An arginine sits in a loop of the bleomycin resistance protein, offering a positive charge amid tyrosines, glycines and a proline. That loop and the neighbouring helices form the site addressed here by an antibody Fv.

Target sequence: MPSRFSRTTPVLRIFDIAKAREFYLDYLGFRLDWEHRFEPDLPLYMQVSRDDAVLHLSEHHGDCSPGAKLLLDTTGLRDYHAELAAKGYTYLRPGLETPPWGGLTMTVTDPFSNRIVFTERTDETIGV

Starting design: VH: EVTLKESGPALVKPTQTLTLTCTFSGFSLDMASSDVGWIRQPPGKALEWLANIHWNDEKAYNPSLKNRLTISKDTSKNQVVLTMTNMDPVDTATYYCARSKTLKDEVWGQGTMVTVSS VL: DIQMTQSPSSLSASVGDRVTITCLASEDIYFYLAWYQQKPGKAPKLLIYAASYLRSGVPSRFSGSGSGTDYTLTISSLQPEDFATYYCQQYNSDSWTFGGGTKVEIK

Backbone model:
């Protein structure tokens, strides 16, 4: 049977649950889908999502490298930028960038040096 | 309730080092994503930002003054300290500290006047 | 450093007038702009953040607008308590900068 790949779920390294919840839930507007701890005092693992985007966040030392970078395909990025700006966080100030090949990007960095590059493409960038 | 109060000398001689302390209550620098900053205003002049310190000890300085400024925190005392070296009469100003988690909750101290003269 | 050019530096107006103050940034600041009001002997008060969002308790006669490099504070009907100095401030970069201020005086 031929194989088929589908959705990728990145695992991002986190070091502080309160800071991760603030960044991913309060700031980025992801919802908490579930969380898991093998024992009450052991590292937390959680899934967060918004629309079709799904991320795992792990306190486990060996699950992933810190400082990951993701590209996230996005539509309506100007509206999302405005949504984030209206929250008033002074330490989170992503800009909108127009790459030479067209489209629009916005980069956010979490408290753990993971980066998410929200990428909105145009028909022009697709049809090189 | 969050409050901030600036303290330090009212008079400094030229070339001396100024040390200002911002003492706060109602929040902890180890909790939440809070920034504490220093801003000054010479009499009758515009506001000028000096420095910020973030809860994770990241610091930012006004580039025109960075060689003269040091900002630090003492979380056990709920204090942020600004040191400014080689004071000059043009540095005469009211010095403010301010705190924000977000701009919706920004709070300023009342300010402290520092005069630099012989 | 992002330079903020605020104009006018001063203006005279009467109670009830519509007042407009502008700030030009030296580069795009992506709506990361605040407006402050300062009365003599007092610390500045934040009026507006993110270019157009009023802080809680700020009267609705204050409004902010703009995009890119060009931003505007408008007072739709000036009141006696609005005679003050107004500052814009960008927080797009870690090196915050203020405009030179606009003193609003009674005519």
């Amino acid at each position: 049977m031929p194989s088929r790949f589908s959705r990728t779920t990145p695992v991002l390294r986190i070091f502080d649950i309160a800071k991760a919840r603030e960044f991913y839930l309060d700031y980025l507007g992801f919802r908490l889908d579930w969380e898991h701890r093998f024992e009450p005092d052991l590292p937390l693992y959680m899934q967060v999502s918004r629309d079709d985007a799904v991320l795992h966040l792990s306190e486990h030392h060996g699950d992933c490298s810190p400082g990951a970078k993701l590209l996230l395909d996005t539509t309506g990025l100007r509206d999302y930028h405005a949504e984030l700006a209206a929250k008033g966080y002074t330490y989170l100030r992503p800009g909108l960038e127009t790459p030479p090949w067209g489209g629009l990007t916005m980069t956010v960095t979490d408290p753990f040096s993971n980066r998410i590059v929200f990428t909105e493409r145009t028909d022009e960038t697709i049809g090189v | 309730e969050v409050t901030l109060k600036e303290s330090g000398p009212a008079l400094v001689k030229p070339t001396q080092t100024l040390t200002l302390t911002c003492t706060f209550s109602g929040f902890s620098l180890d909790m939440a994503s809070s920034d504490v900053g220093w801003i000054r205003q010479p009499p009758g002049k515009a506001l000028e930002w000096l420095a910020n310190i973030h809860w994770n000890d990241e610091k930012a300085y006004n580039p025109s003054l960075k060689n003269r400024l040091t900002i630090s925190k003492d979380t056990s005392k709920n204090q942020v300290v600004l040191t400014m070296t080689n004071m000059d009469p043009v540095d005469t100003a009211t010095y403010y500290c301010a705190r924000s988690k977000t701009l919706k909750d920004e709070v300023w101290g009342q300010g402290t006047m520092v005069t630099v003269s012989s | 450093d992002i330079q903020m050019t605020q104009s006018p530096s001063s203006l005279s107006a009467s109670v009830g007038d519509r007042v407009t103050i502008t700030c030009l940034a030296s580069e795009d600041i992506y709506f990361y702009l605040a407006w402050y009001q300062q009365k003599p002997g007092k610390a500045p008060k934040l009026l507006i953040y993110a270019a157009s969002y009023l802080r809680s308790g700020v009267p609705s006669r204050f409004s902010g607008s703009g995009s890119g490099t060009d931003y505007t504070l408008t007072i739709s009907s000036l009141q006696p308590e609005d005679f003050a100095t107004y500052y814009c401030q960008q927080y797009n970069s870690d090196s915050w900068t203020f405009g030179g201020g606009t003193k609003v005086e009674i005519k």

All structures are computer models, and every binding effect is predicted from them, not measured. Numbering runs sequentially along each chain. Heavy-chain and light-chain residues belong to the binder, and the starting design is the first lead.

## Light-chain Y53N

Problem: Does binding survive light-chain Y53N intact?

Solution: No, it is predicted to weaken. Tyr53 in CDR-L2 rests against target Ala86, a contact the shorter, polar asparagine probably cannot keep. The variant has no reliable modelled pose.

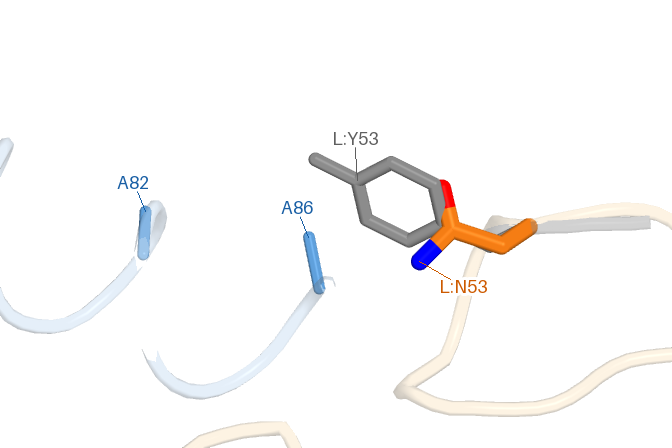
Light-chain Y53N overlaid on the earlier pose, with the old side chain gray, the new orange, and target Ala82 and Ala86 blue. Throughout, dashed lines are the polar contacts of just the one model drawn; only those that persist from model to model count as bonds in the text.

## Heavy-chain K104D

Problem: My budget covers only variants that improve binding. Does heavy-chain K104D qualify?

Solution: It doesn't; predicted binding goes down. Lys104 in CDR-H3 only grazes target Lys87. Aspartate might seem a natural partner for that lysine, but the variant's placement is uncertain, and the contacts don't explain the loss.

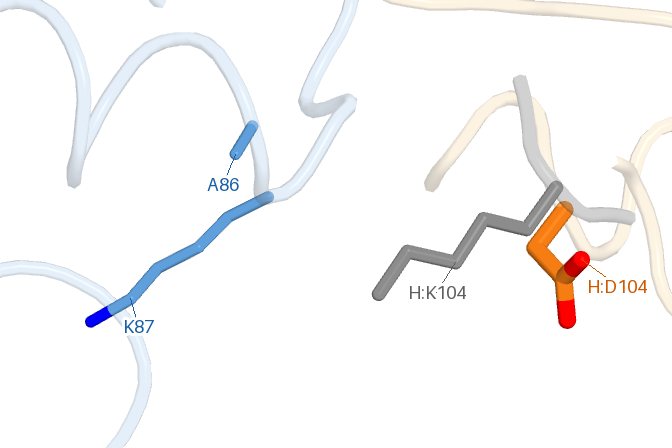
Heavy-chain K104D beside target Ala86 and Lys87.

## Light-chain D94S

Problem: How does light-chain D94S affect recognition of the target?

Solution: Predicted recognition suffers. Asp94 in CDR-L3 forms a salt bridge with target Arg93. Neutral serine cannot supply that charge pairing, which may be why no dependable pose emerges.

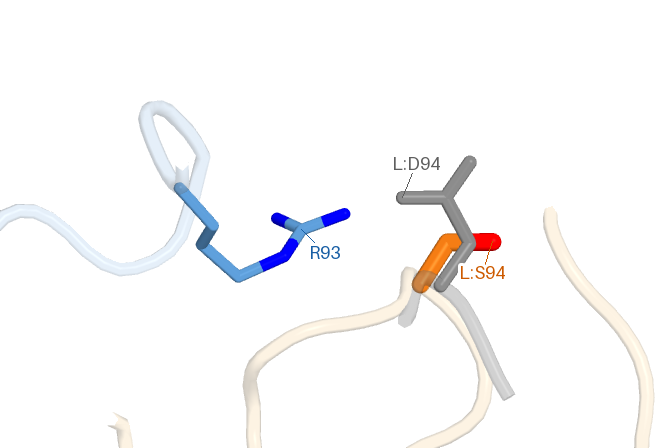
Light-chain D94S overlaid near target Arg93.

## Light-chain A50V

Problem: Is the light-chain A50V design a weaker or stronger partner?

Solution: Weaker, the prediction suggests. Ala50 in CDR-L2 lightly brushes target Ala85 and Ala86. Branched valine may crowd this helix, though the model cannot place the variant reliably.

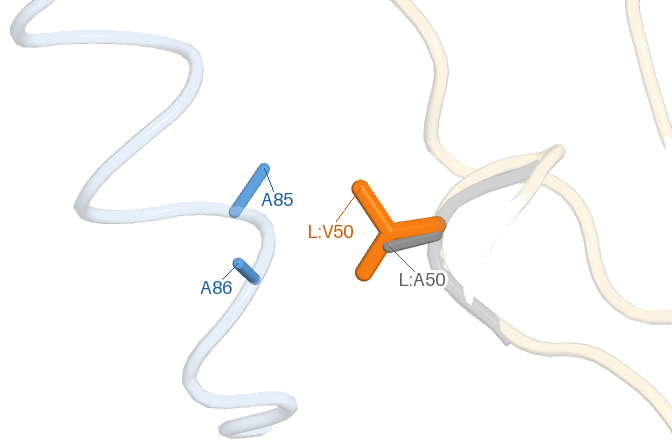
Light-chain A50V overlaid near target Ala85 and Ala86.

## Light-chain Y32I

Problem: Does light-chain Y32I raise, lower or preserve binding?

Solution: It lowers predicted binding. Tyr32 in CDR-L1 lies against target Ala85, Arg93 and Pro94, and hydrogen-bonds to the Pro94 backbone. Isoleucine has neither the broad ring nor the hydroxyl, a likely reason the pose becomes uncertain.

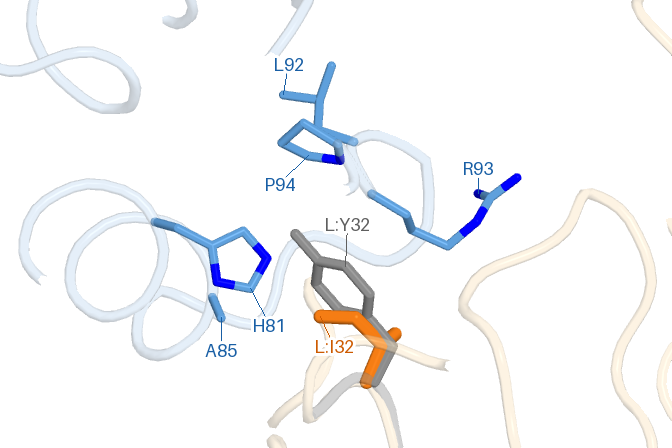
Light-chain Y32I overlaid near target Ala85, Arg93 and Pro94.

## Heavy-chain S100Q

Problem: Can heavy-chain S100Q out-bind the current lead?

Solution: No, it is predicted to fall short. Ser100 in CDR-H3 just reaches target Thr90. Glutamine yields no convincing pose and may be too long for this space.

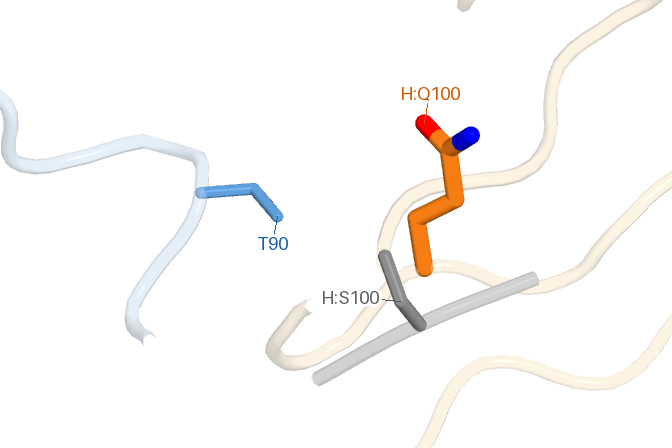
Heavy-chain S100Q overlaid near target Thr90.

## Heavy-chain D35E

Problem: Does binding come through heavy-chain D35E intact?

Solution: No, computed binding weakens. Asp35 in CDR-H1 makes glancing contact with target Thr90 and Tyr91. Glutamate leaves the pose unresolved. Since it keeps the charge, its extra length is the likelier cause.

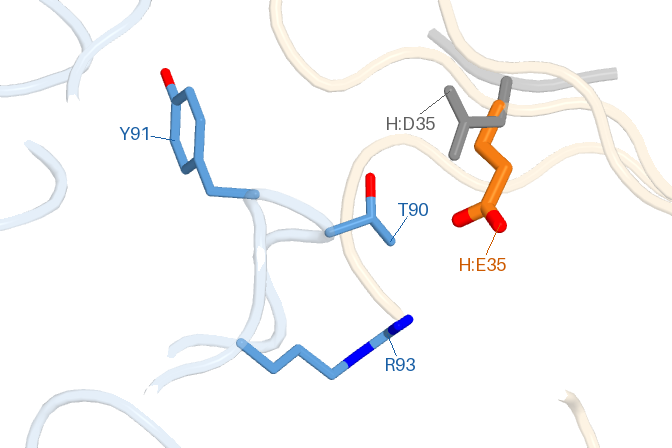
Heavy-chain D35E beside target Thr90, Tyr91 and Arg93.

## Light-chain N92Y

Problem: If I can fund only improvements, does light-chain N92Y qualify?

Solution: It qualifies; predicted binding rises sharply. Asn92 in CDR-L3 hydrogen-bonds through its backbone to target Arg93. Tyrosine keeps that bond and also covers target Gly95, where the lack of a side chain plausibly lets a ring lie close. Light-chain Tyr32 also gains contact with target His81. This design becomes the current lead.

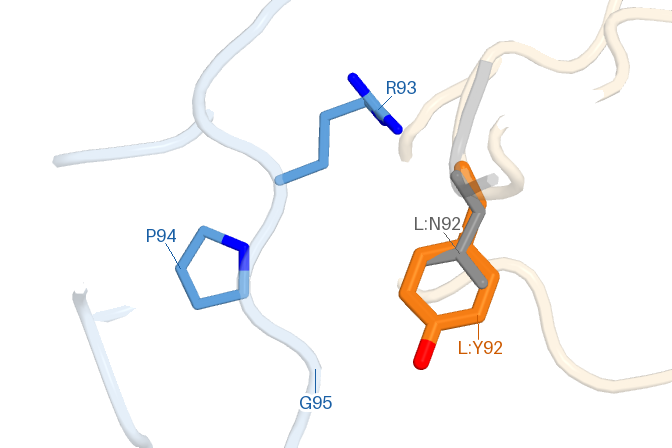
Light-chain N92Y beside target Arg93, Pro94 and Gly95.

## Light-chain Y92R

Problem: Could you explain what light-chain Y92R does to recognition?

Solution: Modelled recognition looks essentially the same. Arginine retains the backbone bond to target Arg93 and adds a hydrogen bond to that residue's backbone. This perhaps offsets losing both the Gly95 contact and light-chain Tyr32's packing against target His81. The lead keeps Tyr92.

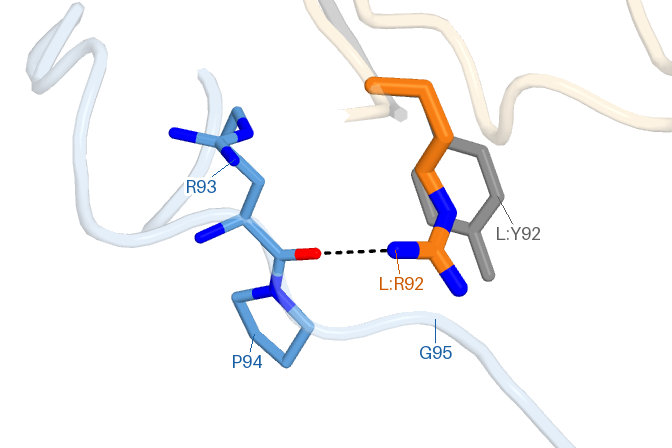
Light-chain Y92R beside target Arg93, Pro94 and Gly95.

## Heavy-chain S100G

Problem: Does heavy-chain S100G make a weaker or stronger partner?

Solution: Far weaker, by prediction, with no trustworthy pose. Serine's faint contact with target Thr90 hardly explains so large a drop. Glycine may instead make CDR-H3 too flexible to hold its shape.

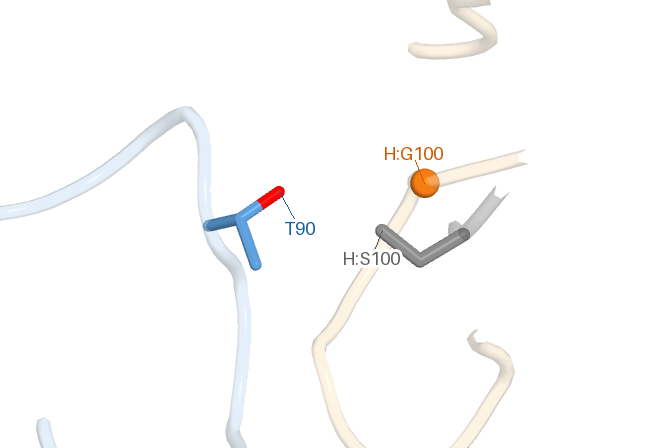
Heavy-chain S100G overlaid near target Thr90.

## Heavy-chain D30Q

Problem: Is binding raised, lowered or preserved by heavy-chain D30Q?

Solution: Preserved, in the model. Asp30 in CDR-H1 hydrogen-bonds through its backbone to target Lys19, whereas glutamine makes no consistent target contact. That bond seems dispensable, and the lead is unchanged.

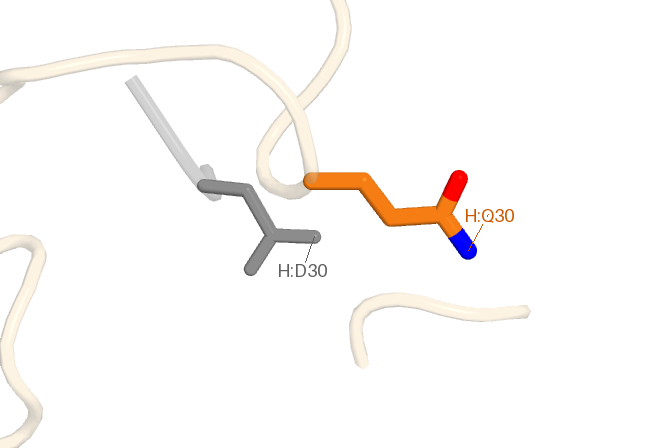
Heavy-chain D30Q, with no target residue close enough to draw.

## Light-chain Y49S

Problem: Does binding survive the light-chain Y49S swap?

Solution: No, it is predicted to weaken greatly. Tyr49, a framework residue, presses against target Ala86 and Gly88 and hydrogen-bonds to the Ala86 backbone. Serine is probably too short to cover this helix end, and the variant finds no clear pose.

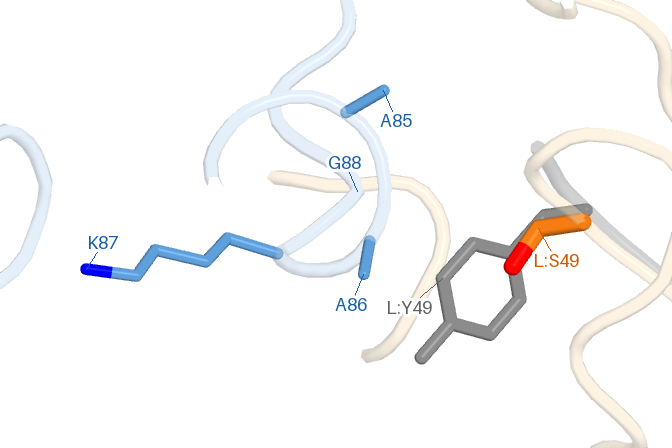
Light-chain Y49S overlaid near target Ala86, Lys87 and Gly88.

## Light-chain F31L

Problem: Does light-chain F31L qualify for a budget reserved for better binders?

Solution: It does; predicted binding goes up. Phe31 in CDR-L1 only skims target His81, while leucine nestles against both His81 and Ala82. The smaller, branched side chain seems to fit the helix better. The gain comes even though light-chain Tyr32 loses its packing and hydrogen bond with His81, and light-chain Tyr49 its bond to the target Ala86 backbone. Leu31 joins Tyr92 in the current lead.

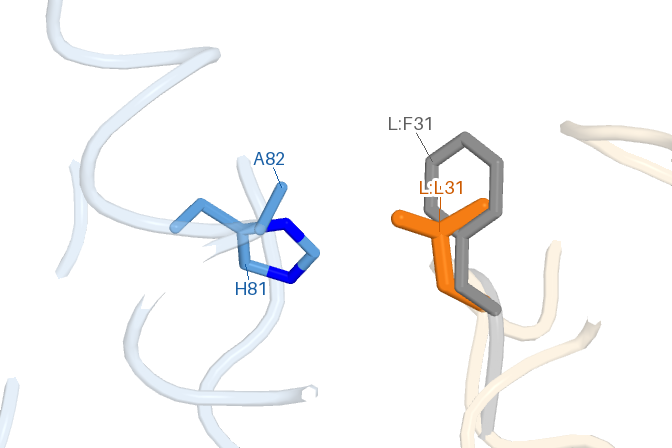
Light-chain F31L beside target His81 and Ala82.

## Heavy-chain S100T

Problem: What happens to recognition with heavy-chain S100T?

Solution: It is predicted to stay about the same. Threonine turns serine's marginal contact with target Thr90 into a hydrogen bond, without evident benefit. Together with the glutamine and glycine results, this suggests a preference for a small hydroxyl-bearing residue. Ser100 stays.

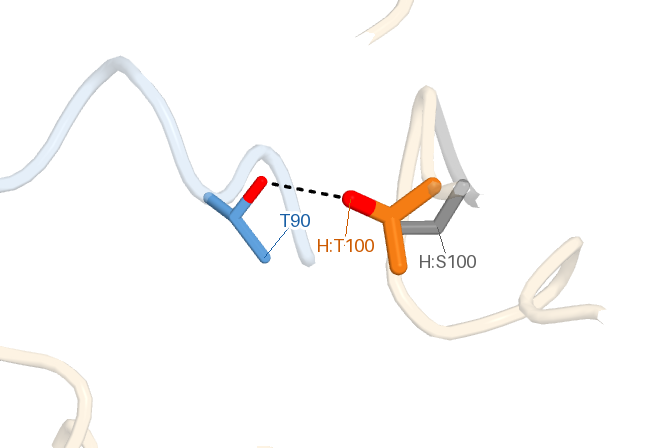
Heavy-chain S100T beside target Thr90.

## Heavy-chain S33F

Problem: Is the heavy-chain S33F design a weaker or stronger partner?

Solution: Stronger, according to the model. In the current lead, Ser33 in CDR-H1 scarcely reaches target Glu22. Phenylalanine contacts target Glu22, Phe23, Tyr89, Tyr91, Leu92 and Pro111, apparently filling a largely hydrophobic hollow between helix and loops. Heavy-chain Trp55 and Glu58 also gain packing against target Tyr91, and heavy-chain Lys101 gains a backbone-to-backbone hydrogen bond with target Thr90. The swap is carried forward.

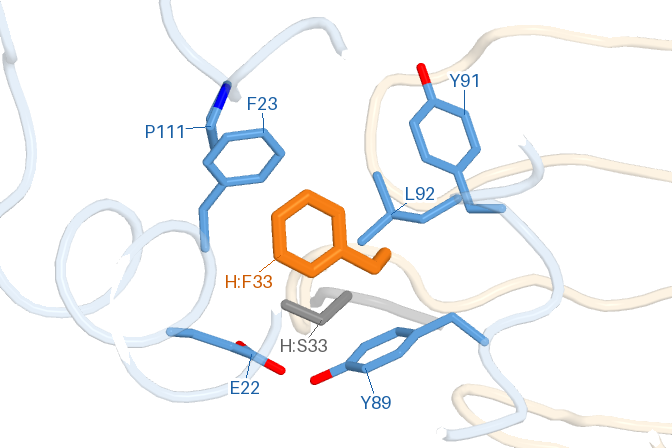
Heavy-chain S33F in the new pose, among target Glu22, Phe23, Tyr89, Tyr91, Leu92 and Pro111.

## Light-chain Y30F

Problem: Can light-chain Y30F out-bind the current lead?

Solution: No, the prediction is a tie. Like Tyr30 in CDR-L1, phenylalanine lies against target Gly95 and Leu96 and bonds through its backbone to target His81. Only the hydroxyl's bond to the Leu96 backbone disappears, so it probably adds little. Tyr30 is retained.

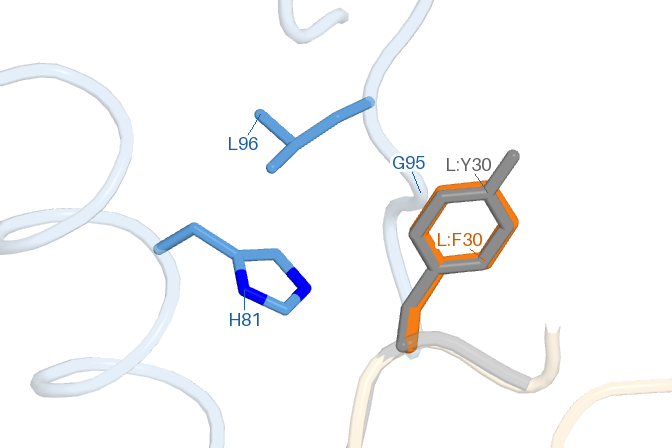
Light-chain Y30F beside target His81, Gly95 and Leu96.

## Heavy-chain H54F

Problem: Does binding survive heavy-chain H54F intact?

Solution: Yes, predicted binding is about unchanged. Either ring at this CDR-H2 position leans on target Tyr91, so histidine's polar atoms seem unnecessary. Light-chain Tyr91 loses its contact with target Thr90, and the lead keeps His54.

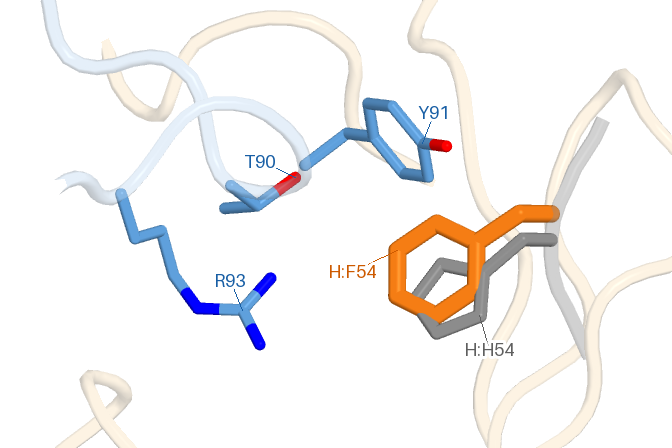
Heavy-chain H54F beside target Thr90, Tyr91 and Arg93.

## What this target wants

The best design overall combines light-chain N92Y and F31L with heavy-chain S33F. It is predicted to bind far better than the start, and its interface is modelled with confidence.

Final design: VH: EVTLKESGPALVKPTQTLTLTCTFSGFSLDMAFSDVGWIRQPPGKALEWLANIHWNDEKAYNPSLKNRLTISKDTSKNQVVLTMTNMDPVDTATYYCARSKTLKDEVWGQGTMVTVSS VL: DIQMTQSPSSLSASVGDRVTITCLASEDIYLYLAWYQQKPGKAPKLLIYAASYLRSGVPSRFSGSGSGTDYTLTISSLQPEDFATYYCQQYYSDSWTFGGGTKVEIK

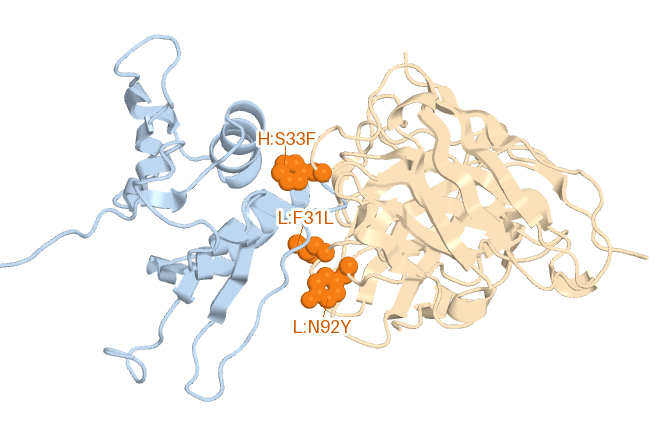
The whole final complex, with the target pale blue, the binder pale orange and the changed side chains as orange spheres.

The predictions favor nonpolar side chains shaped to their patch: phenylalanine at heavy-chain 33 among the target's aromatic residues, and leucine at light-chain 31 against target His81 and Ala82. Around target Arg93, they favor a negative charge at light-chain 94 and a large residue, tyrosine or arginine, at light-chain 92. They also favor keeping light-chain Tyr32, Tyr49 and Tyr53 over the small target residues Ala85, Ala86 and Gly88. Alongside, the CDR-H3 backbone pairs with target Gly88 and Thr90, while heavy-chain Lys101 forms a salt bridge with target Glu22.

The predictions argue against shrinking those tyrosines, neutralising light-chain Asp94, reversing the charge of heavy-chain Lys104, or enlarging light-chain Ala50 or heavy-chain Asp35. At heavy-chain 100, they favor serine or threonine over glutamine and especially glycine.